Mutating a nanobody against a thioredoxin domain-containing protein

Our target is the thioredoxin domain-containing protein from Candidatus Ruthturnera calyptogenae: MFPNVEGRDFYSNESVLLSDLFSDKVSLVNVWASWCVTCRQEHQMMMNIANNKDLLLIGINYKDTKVDGKRYLEMLGNPFDVILFDPNGKIGLDLGVYATPETFLVNQQGVILHKHIGAIDSKVWEEGFIPHIKKKVI

We start from this nanobody, with each chain numbered sequentially: DVQLQESGGGLVQAGGSLRLSCAASGSIDDMIVMGWWRQAPGKEREFVARILLGRLVSLADSVKGRFTISIDSAENTLALQMNRLKPEDTAVYYCFARDSGNYWGQGTQVTVSS

Co-folded model of the target and the binder:
């Protein structure tokens, strides 16, 4: 089961409980930071994945500042439907994340279907994530 | 493609109200995100309000208690009710929607005079 994580929304600063988000769609939870070189390398893949309306893309802005995080998204595009702000890494700790990027595929019941440490490229996406997403369609 | 068209902007005195509407060419009930952003001259575009998954409302701290965001499914419109307007609310207001892509309206000018 995905941990019961609560954090502040990156833009509104309102408290968000991640389990409230999972109930509507299969979710992709991506832990990222503006200072993360590997996150930058996967960014276009995240933008491409974001075009899939069957997924909710949740960003966790890990050990970053809002100024730097906003700048990063303005320069590269924002693939996320919602972002939680994690300036002190507390959300990352609760998830067992020690490095960025890390990505979780979570179903509507909060079950982790797949987890990947590092950048997602086409091979990782097609072999690791797609089988769990397509299984729901079929 | 979803096309978004804002309306309801204008000139209003401080303390007054305006209601913005955003008409969409596609069903807004299917959107992951519907929302409003604004941009004042010489400033970056900033978040105002959104409805996530058709049910989770969020508002910027600067507008909480004064603005209300809502969806009218029958009219297929997104609305922003703006009360107790201040000169610092002066901006171009953009409707935003997201499902398989990001869609922006052309913007509507709101000017709040003191």

Every structure and every effect on binding here comes from computer prediction, not from measurement.

We begin with L53F, in the nanobody's CDR2, and it is predicted to bind far worse than its parent, the starting design. The leucine rests against the target's D24, K25 and L56, whereas with phenylalanine the nanobody can no longer be placed reliably. The larger, rigid ring probably lacks room, and we keep leucine.

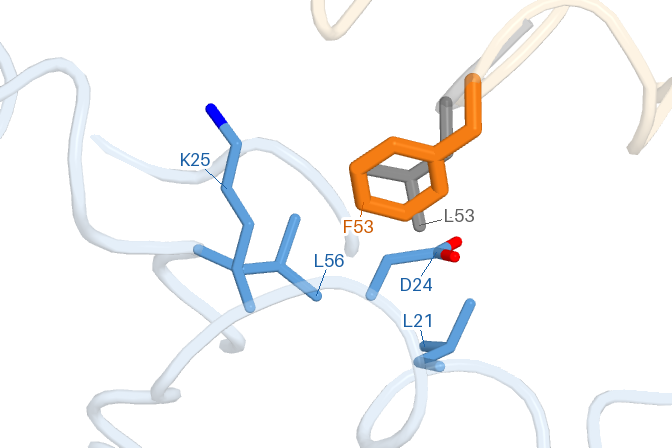
L53F beside target L21, D24, K25 and L56, with the old side chain gray, the new one orange and target residues blue. Here and below, any dashes link polar atoms that lie close in one sampled model; a bond that most other predictions lack is treated as absent in the text.

With S100D, in CDR3, the modelled interaction gets stronger. Serine lies against the target's N51, while aspartate only brushes N51 and K53, and the nanobody's R98 now leans on target P79. No salt bridge appears at the new aspartate, but a negative charge near a lysine may help even from a distance. This variant becomes the parent.

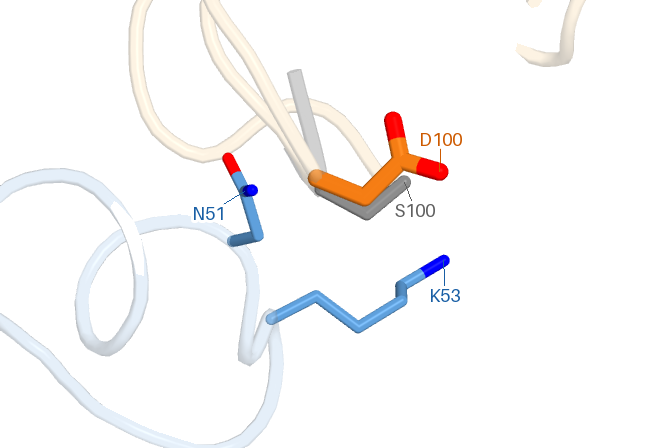
S100D with target N51 and K53.

Next is I32V, in CDR1, and the modelled interface deteriorates. In the parent, isoleucine reaches the target's K25, K53 and D81. Valine, one carbon smaller, keeps only D81, and the nanobody's L53 loses touch with K25 too. Lysine has a long hydrocarbon stem, and isoleucine's extra reach seems to make use of it, so I32 stays.

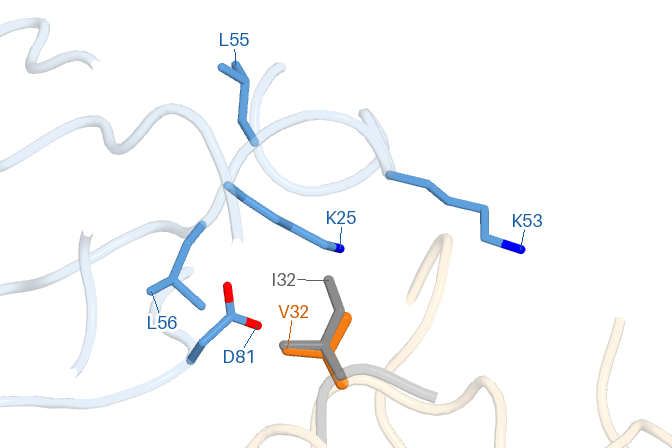
I32V among target K25, K53, L55, L56 and D81.

Back in CDR2, L53I leaves predicted binding about the same. Isoleucine gives up leucine's steady contacts with target D24, K25 and L56, and the nanobody's R55 loses its salt bridge to D24. Meanwhile, its R98 trades a hydrogen bond to the target backbone at P79 for bonds at N52 and L55, which may compensate. The position tolerates an isomer of leucine much better than an aromatic ring, but the parent is unchanged.

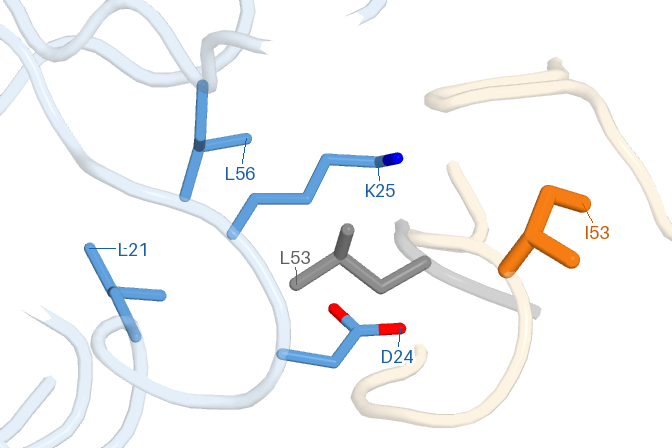
L53I with target L21, D24, K25 and L56.

R98W, in CDR3, makes the modelled interaction far weaker. Arginine forms a salt bridge with the target's D81, hydrogen-bonds to the backbone of A50 and P79, and lies along P79 and D81. With tryptophan, no convincing arrangement of the complex emerges. A bulky, neutral ring presumably cannot replace a charged group that donates hydrogen bonds in several directions. We keep arginine.

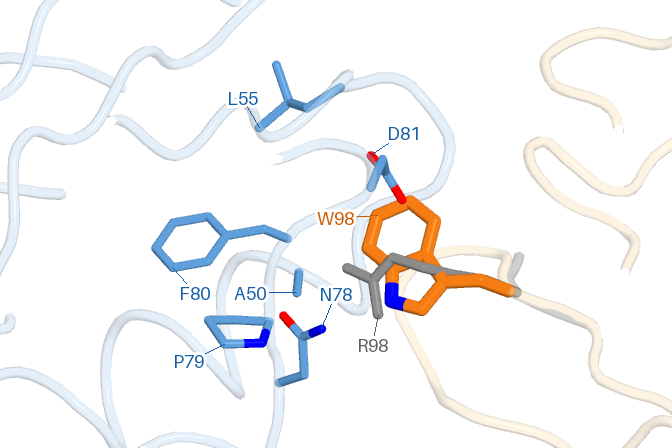
R98W laid onto the parent's pose, with target A50, L55, N78, P79, F80 and D81.

Now take V33N, in CDR1: the modelled interface improves greatly. Valine simply sits against the target's D81, while asparagine hydrogen-bonds to that residue's backbone. The nanobody's K64 and R98 also gain bonds to the target backbone, at S12 and L55 respectively, although R98 leaves P79 and I32 leaves D81. The likely lesson is that an amide satisfies a polar backbone group that valine could only cover. V33N joins S100D in the parent.

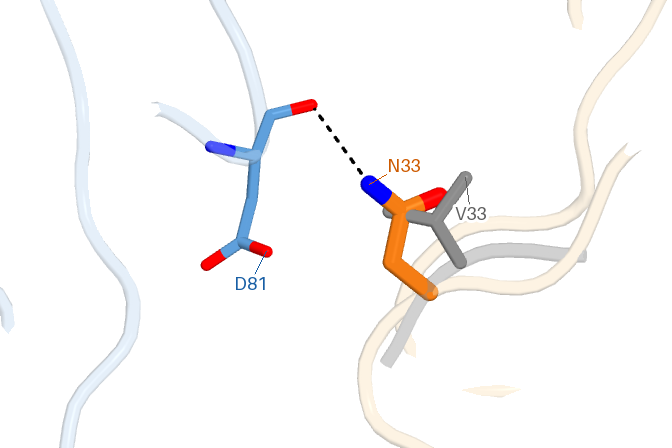
V33N next to target D81.

The CDR2 mutation V57T makes little difference to the modelled interaction. Valine only grazes the target's E14, and the similarly shaped threonine does likewise, its hydroxyl finding no partner on the target. The nanobody's L52 picks up a contact with target D81, to no evident benefit, and we do not carry the mutation forward.

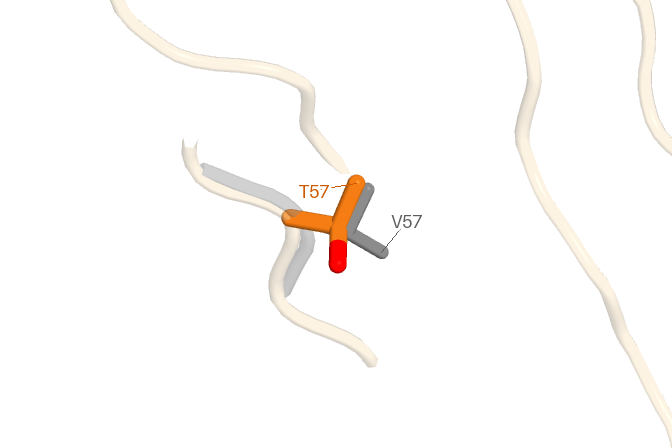
V57T, with no target residue close enough to be drawn.

Returning to CDR3, R98N is predicted to bind far worse. In the current parent, arginine bonds to the target backbone at A50, N52 and L55 while pairing with D81. The asparagine variant has no dependable docked position. Asparagine can donate hydrogen bonds, but it is short and uncharged, which suggests that polarity alone is not enough here. R98 remains.

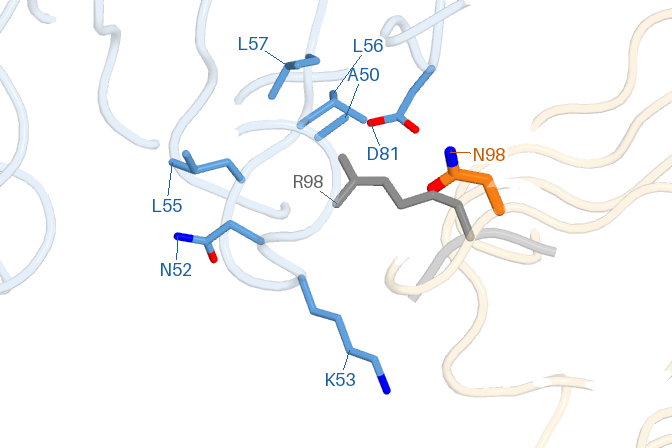
R98N with target A50, N52, K53, L55, L56, L57 and D81.

With L52F, in CDR2, the modelled interface deteriorates sharply. Leucine makes a hydrophobic contact with the target's V82, and once phenylalanine replaces it, the placement of the nanobody becomes uncertain. Both side chains are nonpolar, so size or shape is the likelier problem, much as at the neighbouring position. The parent keeps L52.

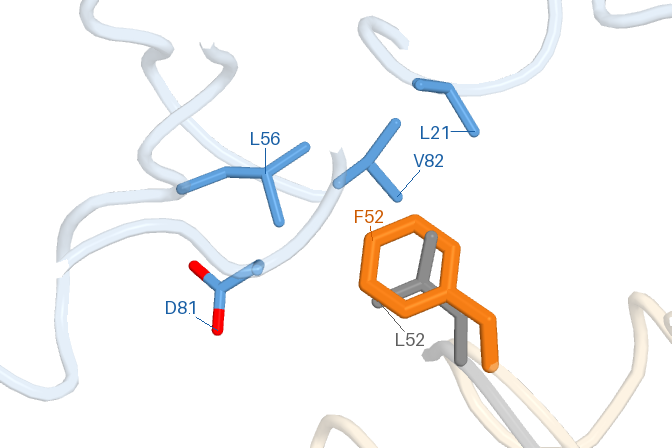
L52F among target L21, L56, D81 and V82.

D100W, in CDR3, gives a much weaker modelled interaction. By now the parent's aspartate rests against the target's K53, and tryptophan finds no lasting contact to replace that. The nanobody's N33 switches its hydrogen bond from the backbone of target D81 to the side chain, and its L59 loses a backbone bond to target E14. Both the lost charge and these rearrangements may contribute, and we set the variant aside.

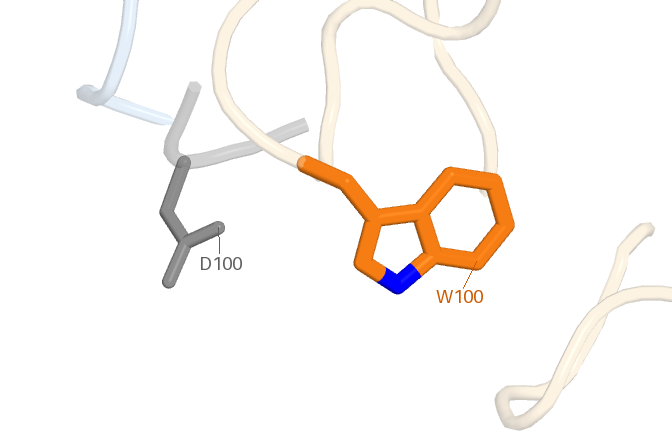
D100W, with the parent laid onto the variant's pose and no target residue close enough to be drawn.

Predicted binding is also far worse for the CDR3 mutation R98P. Arginine's salt bridge and backbone hydrogen bonds vanish, and proline merely skims the target's N78 and F80. The whole nanobody shifts: its I32 moves from target K25 and K53 to L56 and D81, and its framework F47 loses target Y11 and gains E14. Proline has no charge or hydrogen-bond donor and restricts the loop, so the shift fits the idea of R98 as an anchor. Arginine is retained.

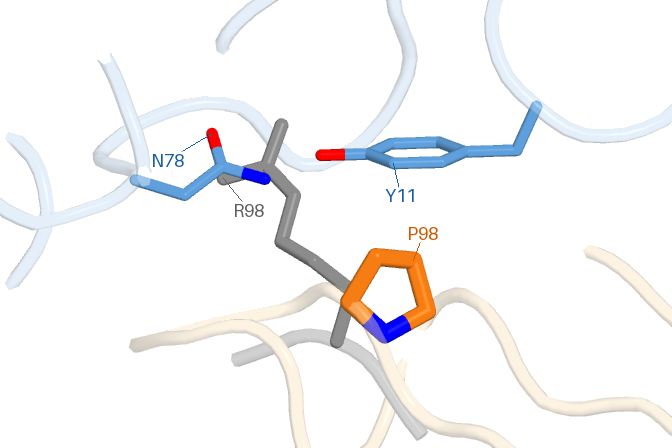
R98P, with the parent laid onto the variant's pose and target Y11 and N78 drawn.

One residue along, D99N leaves the modelled interface essentially as it was. Aspartate and asparagine both make only glancing contact with the target's stretch from A50 to K53. The negative charge seems dispensable at this position, even with K53 nearby, and the parent stands.

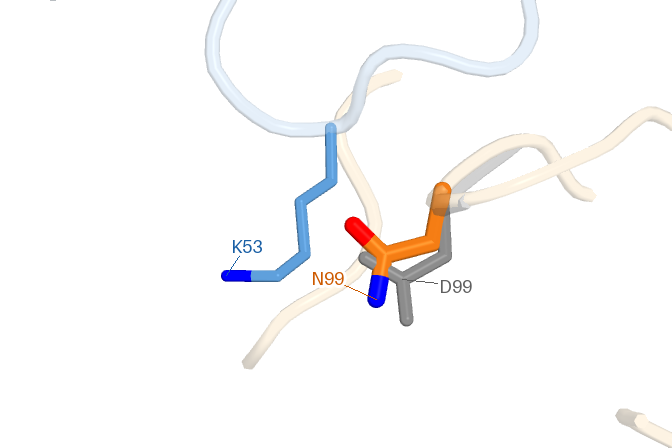
D99N near target K53.

Reversing the neighbouring charge with D100K makes the modelled interaction far weaker. Where aspartate lies against the target's K53, lysine hardly meets N51 or K53. The nanobody's N33 and R98 gain contacts with target D81, but these do not rescue it. Repulsion between the lysines is a plausible cause, and a preference for negative charge would also explain why aspartate outperforms serine and tryptophan. We keep D100.

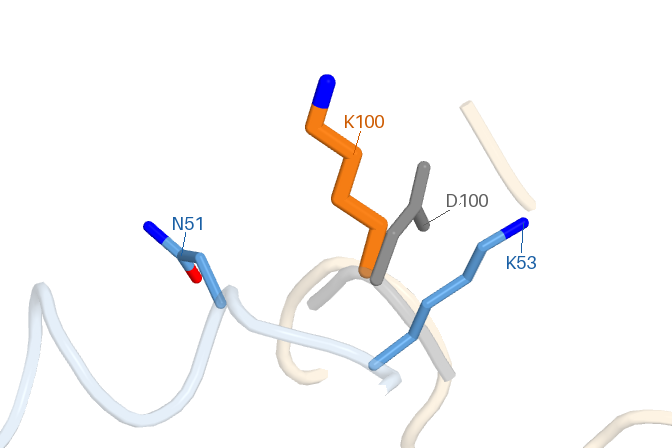
D100K with target N51 and K53.

R50K, in CDR2, is predicted to bind about as well as the parent. Lysine preserves arginine's salt bridge to the target's D9 and adds a hydrogen bond to the backbone of D81, without a clear net gain. Either positive side chain apparently serves, and R50 stays in place.

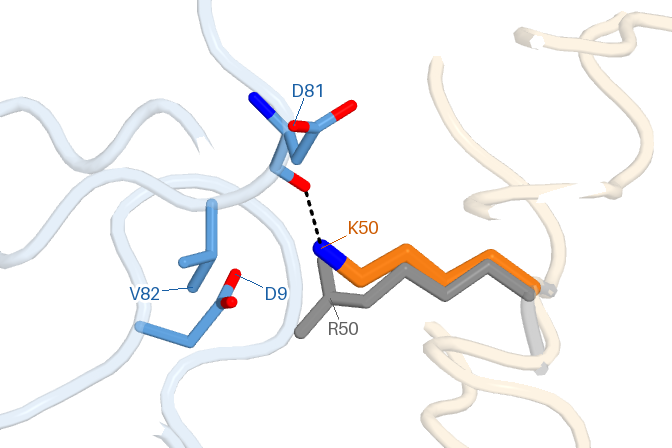
R50K with target D9, D81 and V82.

For L59T, also in CDR2, the modelled interaction holds steady. This residue hydrogen-bonds to the target's E14 through its own backbone, which threonine does just as leucine does, and that is probably why the swap matters little. The nanobody's K64 loses its bond to the backbone of target S12 at no obvious cost. The mutation is not adopted.

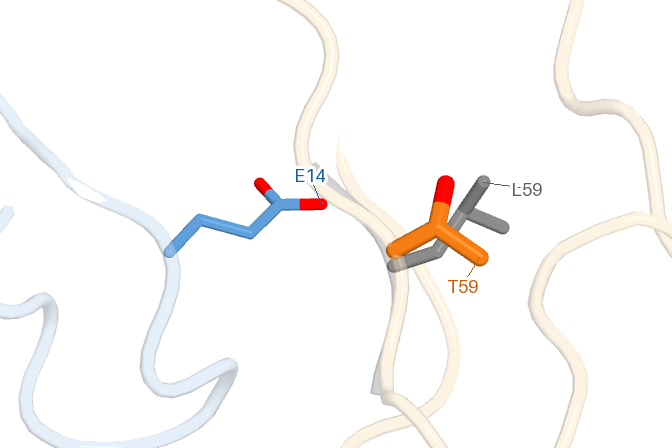
L59T beside target E14.

The best design overall is therefore V33N/S100D, which forms a confidently modelled interface and is predicted to bind far better than the start: DVQLQESGGGLVQAGGSLRLSCAASGSIDDMINMGWWRQAPGKEREFVARILLGRLVSLADSVKGRFTISIDSAENTLALQMNRLKPEDTAVYYCFARDDGNYWGQGTQVTVSS

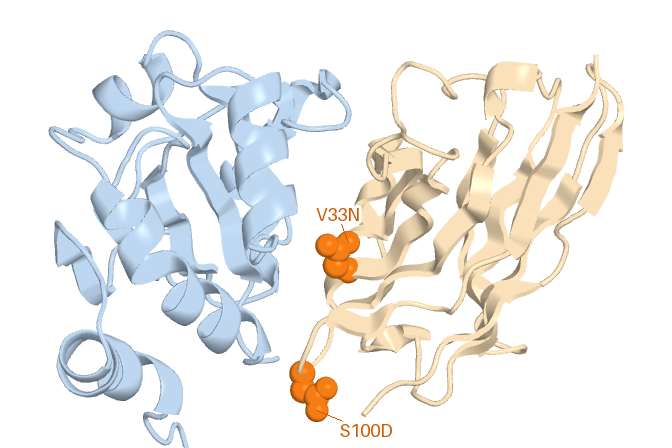
The final complex, with the target pale blue, the nanobody pale orange and the side chains of V33N/S100D as orange spheres.

So what does this target want from a binder? The predictions favor polar recognition around its D81. That means arginine at nanobody position 98, pairing with the acid and reaching the backbone of A50, N52 and L55, and asparagine at 33, bonding to the D81 backbone. They also favor aspartate at 100, near target K53, and isoleucine at 32, reaching target K25 and K53. In CDR2, leucine suits position 52 against target V82, leucine or isoleucine suits 53, and either arginine or lysine at 50 pairs with target D9.

Other nanobody contacts were never varied, so their preferences remain open: W37 and F47 on target Y11, R55 with D24, and S58 and K64 with E14. The swaps tried at nanobody positions 57, 59 and 99 change little. What the predictions warn against is phenylalanine at 52 or 53, shortening I32 to valine, tryptophan or lysine at 100, and exchanging R98 for a side chain without its charge and reach.